# Refining a minibinder against a SixA phosphatase family protein

The target was a SixA phosphatase family protein from an unclassified Nocardioides.

Target sequence: EALELLTYTHDRATLAEAVRQRRRTHALVVVRHGRARARSAWRRDDAERPLLRAGEQQAERLVPLLAAYGVTRLVSSTSRRCLQTLEPYAHMTGWELETRRRLSEEGASPAGVRRVVGDALARVDHGSSLALCTHRPVLPEVFDALGLDDPGLDPGEVLVVHLRKGRVAGTERHLVR

Starting binder, 63 residues: MKKKLTDKDFDEIAEIAIEIVKKVGDPMEAMKLFFDEVVKDLDRENQKEALSFFGEVLKAKLR

Co-folded model of the target and the binder:
């Protein structure tokens, strides 16, 4: 760790350049919530079904990832497992954790998801970088609205969509273990 | 009041970030301290850049 940190500090000019390059595009970070308790093991409202400890660890590991892409806007489904996935970053930064029922399994529809994604794209076009957290069955509609093939995100995985002037400039995929 | 971060400003921020990561073992507390000491008083554009830099430092530590 100490040797890795020393190497990292000797490369800081290169890191600063990479960070500046990311600022020339804005990011929409699409997040699949972390590992949650199995539905078969949960007797309450499904919207209240929480993350497992592994999912909580994924949420914590998302903090440096979201920071590295300069995320200052957070949008989640109304389900607890999605809220929990973004909560460590929201708590640490004080950024508002906004909710949209249209991103939940219960409230999603093709038109509703397109509206949420469209609003998010408009905010990114105005200079925000934004994380959007949702669920496996909703993600195909999200990617369709973005004009992208669905990469098949695993729990806690993200696809970073780089936008320039409203157009996709590139993507980066990250699995947070 | 908007301040563009220069290379010298980034060098100072980098030294602060490394010092925090060395002294504060918990990554969540390290990020909170960095946010409170460096990020919160910057304008939004500079906040994004400073957060991005510290996030990369934390990612390197967590590997």

The site was largely helical. It included the target's Y8 to R23 stretch, its E60 to R73 stretch, and a patch around its M92, T93 and W95.

All structures and binding outcomes here were predicted by computation, and none was checked by measurement. Changes always refer to binder residues, and "the template" means the best design so far.

## 1. Q47->K, S52->A, L59 in place of K59

The starting binder could not be placed reliably, so its contacts were unknown. Together, Q47->K, S52->A and K59->L were predicted to help binding, and this candidate became the template. K47 lay against target W95, A52 against target A68, and L59 against target L65. Matching nonpolar surfaces probably helped the binder settle.

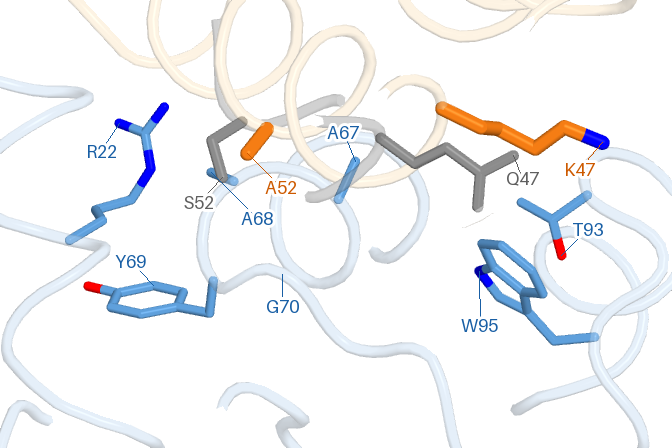
S52->A and Q47->K near target A68 and W95, with old side chains gray, new ones orange and target residues blue. The close-ups each come from a single predicted structure, whose polar contacts are dashed; the discussion ignores those that don't recur across predictions.

## 2. L51->Q, A60->L

L51 had grazed the patch around target T93, and A60 target L3 and L6. With these changes, the modelled binder appeared to bind about as tightly, so the template stayed. Q51 hydrogen-bonded to the target's Y89, W95 and V71 backbone, and L60 met target A2. The binder shifted, and losses elsewhere may have offset these gains.

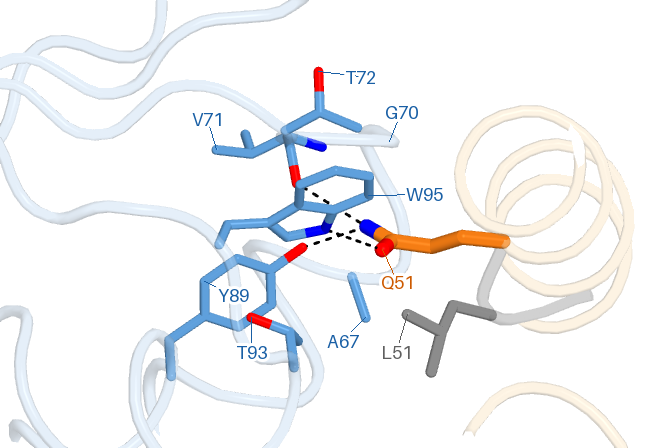
L51->Q near target V71, Y89 and W95.

## 3. K47->M, K48->R

K47 had rested on target W95, and K48 on target G70 and T72. This candidate was predicted to be about equally effective and was not kept. M47 still met target W95 and R48 target T72, suggesting that other long side chains could serve.

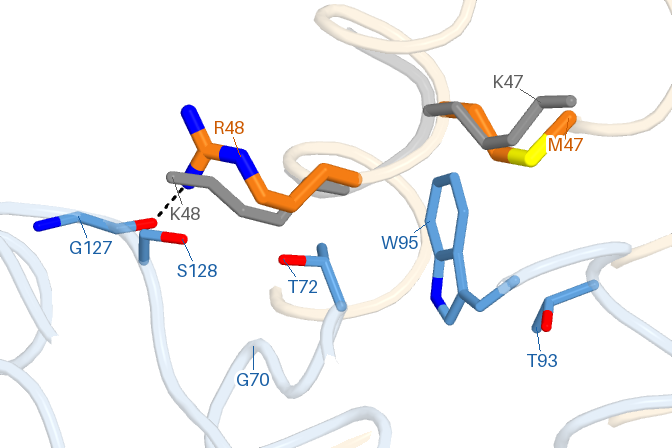
K47->M and K48->R near target G70, T72 and W95.

## 4. E15->D, P27->F, F35->K

E15 and P27 had lacked steady partners, while F35 touched target M92 and T93. Binding was expected to increase, and the candidate became the template. In a shifted pose, D15 formed a salt bridge with target R12, F27 lay across target E60, R61 and P64, and K35 hydrogen-bonded to the target's M92 backbone. Any of these could have contributed.

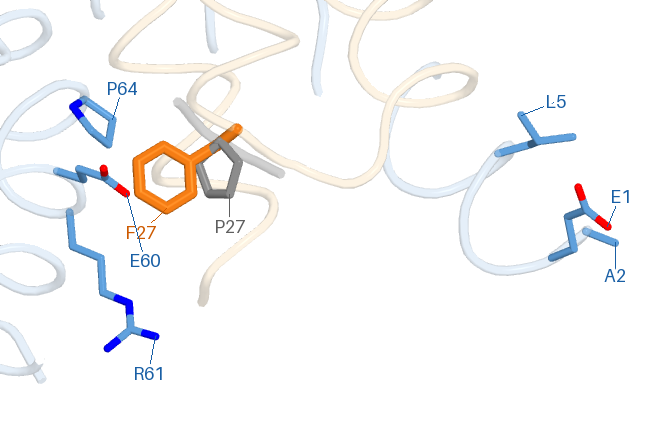
P27->F near target E60, R61 and P64.

## 5. D15->E, K47->Q, L59->K

D15 had paired with target R12, K47 with target T93 and W95, and L59 with target P64 and L65. With these reversions, the binder was expected to bind far less tightly, and they were dropped. No reliable pose remained. Placing lysine's charge against a nonpolar patch was one plausible cause.

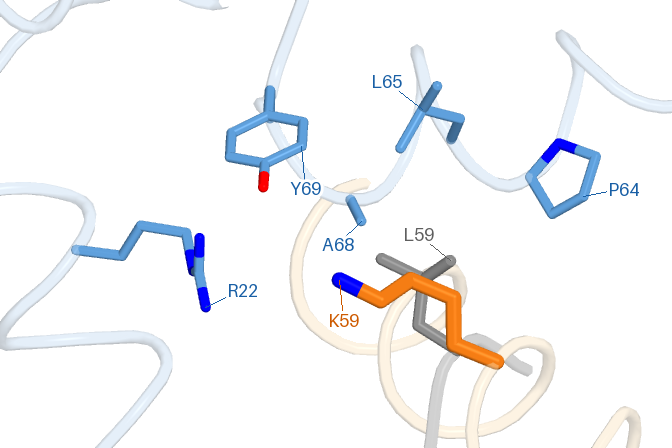
L59->K near target P64, L65 and A68.

## 6. D15->E, K22->E, M28->Q

D15 had bridged to target R12, K22 had brushed target L5, and M28 had met target V63. Predicted affinity roughly matched that of the template, which stayed. E15 lost the bridge, while E22 and Q28 only skimmed target L6 and E60, respectively. The salt bridge therefore seemed dispensable.

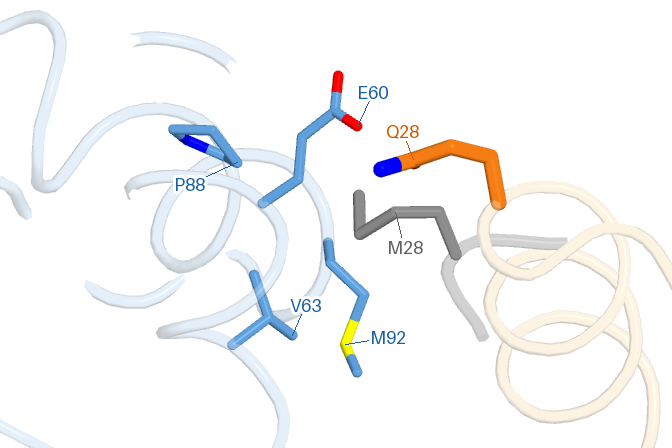
M28->Q near target E60, V63 and M92.

## 7. A14->K, F53->P, K61->Q

A14 had touched target R12, F53 target A16 and V19, and K61, faintly, target E4. The changes were predicted to hurt binding badly and were discarded. The binder lost its defined placement. Proline may have disrupted its third helix, and target R12 may have repelled the new lysine.

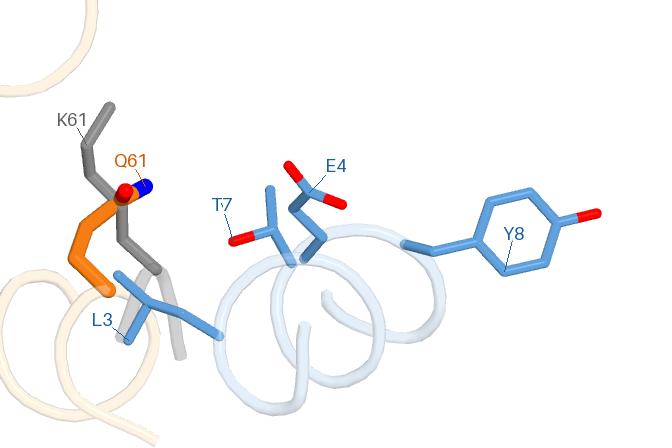
K61->Q near target E4, T7 and Y8.

## 8. K47->A, E49->V

K47 had contacted target W95 and hydrogen-bonded to the target's T93 backbone, while E49 formed a salt bridge with target R23. The modelled binder appeared to bind less tightly, so the template stayed. A47 and V49 still touched target W95 and R23, respectively, but the polar bonds were gone, which probably explained the decline.

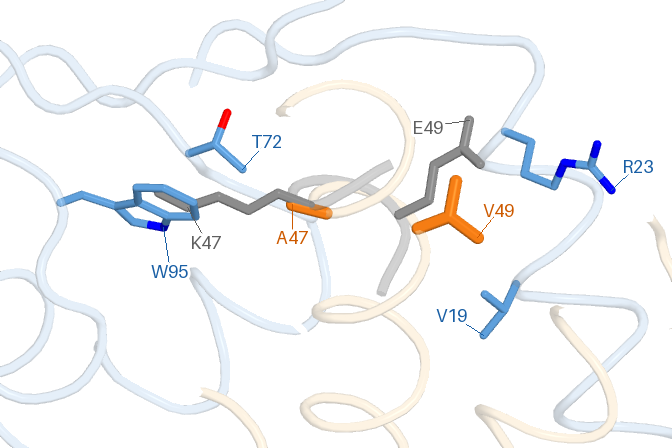
K47->A and E49->V near target W95 and R23, with the old binder overlaid on the new pose.

## 9. D7->R, K22->I, L59->K

D7 had lacked a steady partner, K22 had grazed target L5, and L59 had covered target P64 and L65. This candidate was a far weaker predicted binder and was dropped. As in candidate 5, no dependable pose emerged. The shared L59->K was the likeliest cause, though it was not tested alone.

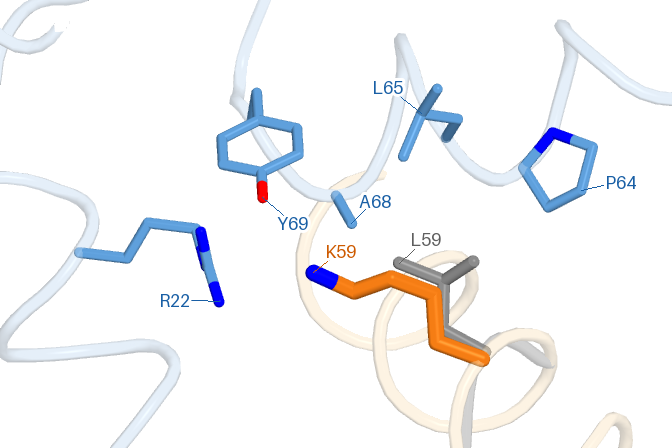
L59->K near target P64 and L65, with the candidate overlaid on the template's pose.

## 10. F10->K, F53->I

F10 had made no lasting contact, while F53 rested on target A16 and V19. Binding was expected to stay about level, and the template remained. Neither new residue engaged the target steadily, and the contacts did not explain why losing the binder's F53 was tolerated.

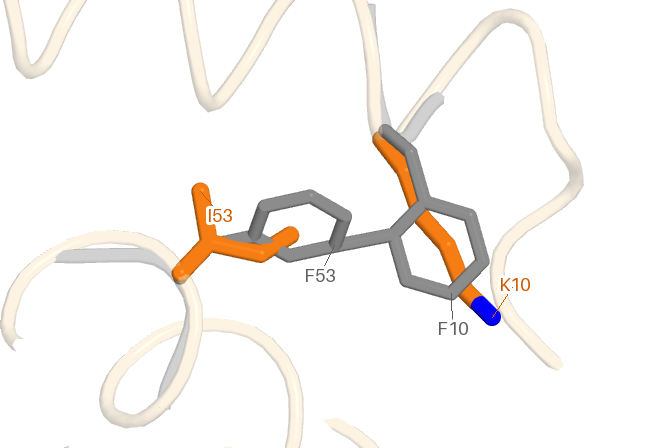
F53->I and F10->K, with the old binder overlaid on the new pose and no target residue near enough to draw.

## 11. E49->D, A60->H

E49 had paired with target R23, and A60 had scarcely reached target L15. With both changes, the binder was expected to bind more tightly, and it became the template. D49 kept the salt bridge and H60 met target Y8. That pairing of rings may have helped, although the shorter acid could also have mattered.

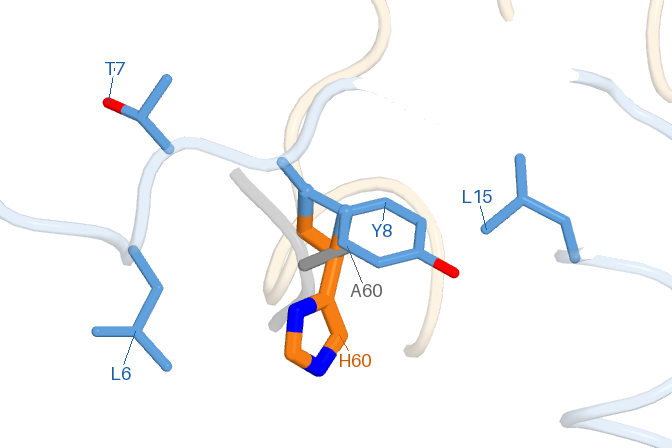
A60->H near target Y8 and L15.

## 12. I18->L, K23->E, E56->N

I18 had brushed target R12, and K23 had no steady partner. E56 had touched target A18 and V19 and formed a salt bridge with target R22. Computed affinity was about unchanged, so the template stayed. L18 and E23 behaved like their predecessors. N56 hydrogen-bonded to target R22 and met target A68, perhaps compensating for the lost bridge.

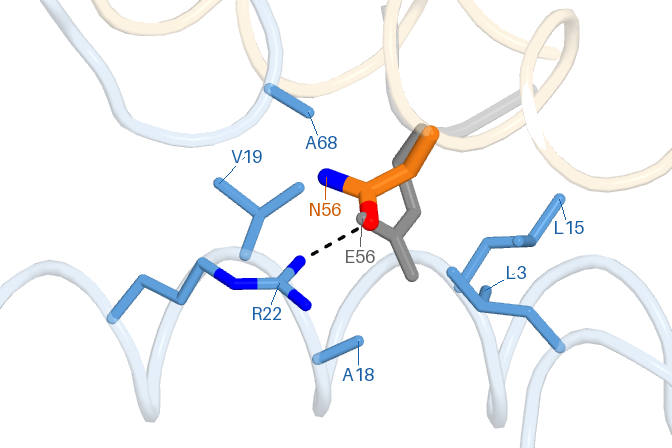
E56->N near target V19, R22 and A68.

## 13. K32->R, E56->N

K32 had leaned on target M92, and E56 on target A18, V19 and R22. This pair was predicted to help binding and entered the template. R32 kept target M92, and N56 lay against target L15 and A68. Binder F10, M31 and D49 gained contacts too, suggesting a better overall fit. Since N56 had brought no gain in candidate 12, its companions probably mattered.

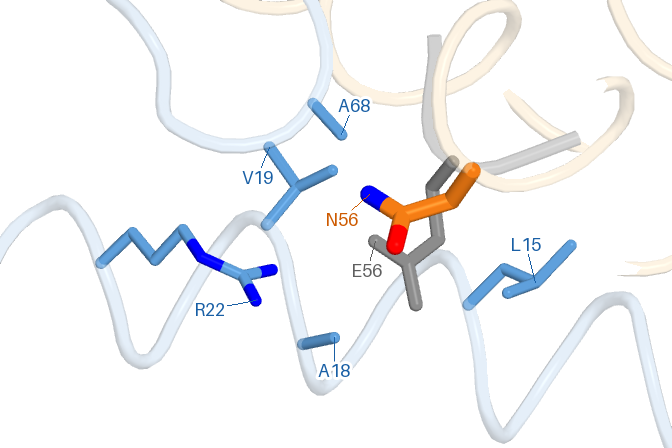
E56->N near target L15, R22 and A68.

## 14. F10->Q, A14->F, A17->I

F10 had contacted target A16 and V19, A14 target R12, and A17, lightly, target Y8. The modelled binder appeared to bind far less tightly and was set aside. Q10 kept only glancing contacts, F14 met target R12 and L15, and I17 had no stable partner. Bulk at position 14 may have disturbed the fit, since binder M31 also lost target P64.

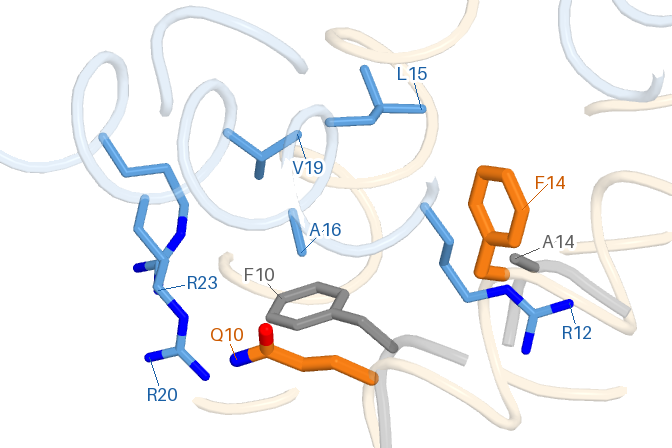
A14->F and F10->Q near target R12, L15, A16 and V19.

## 15. D15->R, A17->M, F27->N

D15 had paired with target R12, A17 had grazed target Y8, and F27 had covered target E60, R61 and P64. This candidate was predicted to be a much weaker binder and was discarded. R15 and M17 found no steady partners, and N27 only skimmed target P64. Losing the ring and placing a positive charge near target R12 were both plausible costs.

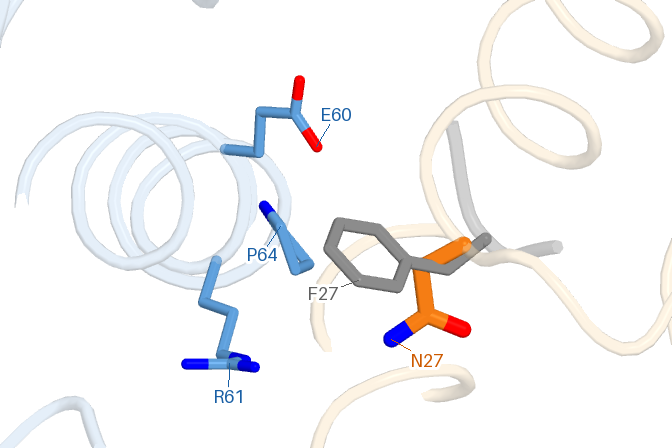
F27->N near target E60, R61 and P64.

## 16. I18->M, F27->P, F53->I

I18 had touched target Y8, F27 target E60, R61 and P64, and F53 target L15, A16 and V19. Binding was expected to decrease, so the template stayed. M18 met target R12, I53 retained only target V19, and P27 disengaged. Because F53->I had been tolerated in candidate 10, losing F27 seemed the likelier cause.

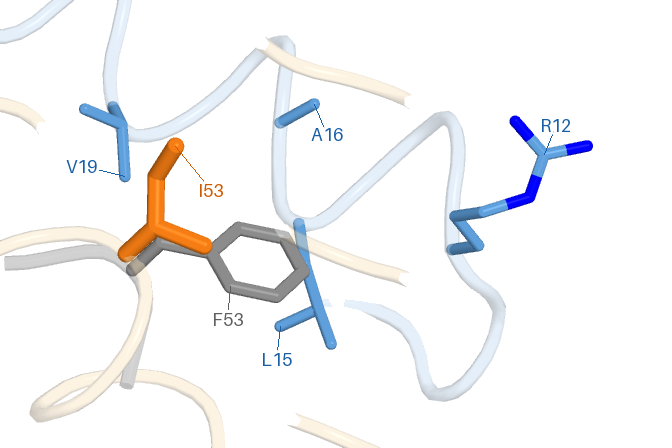
F53->I near target L15, A16 and V19.

## 17. L5->V, K48->H, K61->I

Binder L5 had brushed target R23, K48 had met target G70 and T72, and K61 target Y8. With these changes, the binder was expected to bind far less tightly, and they were not kept. It could no longer be placed reliably. Losing the lysines' reach may have mattered, but no single change could be blamed.

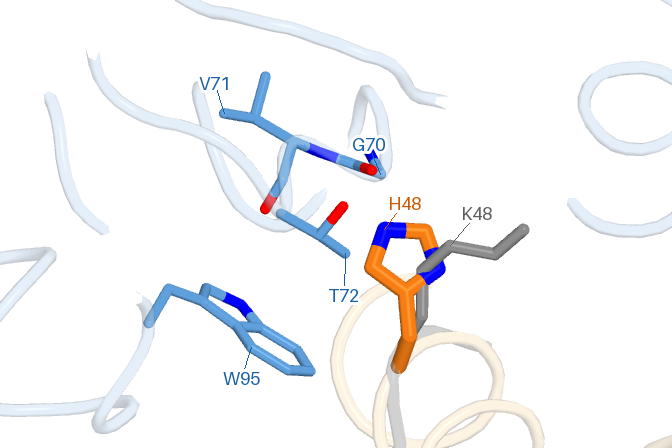
K48->H near target G70 and T72, with the candidate overlaid on the template's pose.

## The resulting design

Candidate 13 was the best overall, with far better predicted binding than the start and a confidently modelled interface. It combined the changes from candidates 1, 4, 11 and 13.

Final sequence: MKKKLTDKDFDEIADIAIEIVKKVGDFMEAMRLFKDEVVKDLDRENKKDALAFFGNVLLHKLR

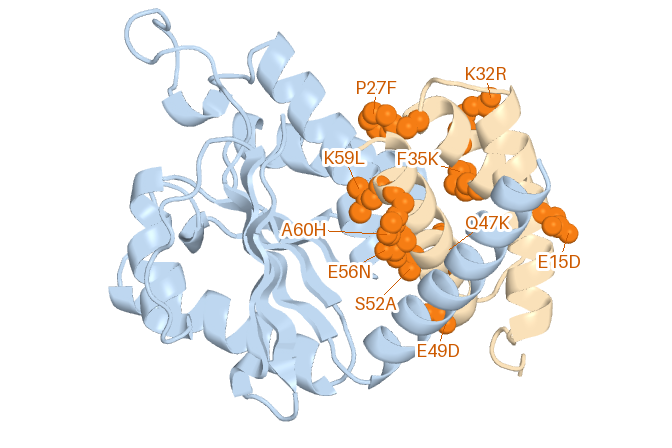
The whole final complex, with the target pale blue, the binder pale orange and side chains that differ from the start as orange spheres.

## What this target wants

Because changes came in groups, each position's role remained an inference. The predictions favored nonpolar side chains against the target's E60 to A68 stretch, most clearly binder L59 and F27, alongside M31 and a small A52. They also favored long side chains at binder positions 32, 35, 47 and 48, reaching target M92, W95 and T72.

Along the target's Y8 to R23 stretch, they favored an acid at binder position 49 facing target R23, histidine at 60 (first seen against target Y8, though that contact did not persist), and asparagine at 56 beside target L15. Binder D15, F10 and F53 made contacts there but appeared more replaceable.

The predictions argued against lysine at binder position 59, losing the ring at 27, large residues at 14, a positive charge at 15, proline at 53, and removing the polar bonds at 47 and 49 together.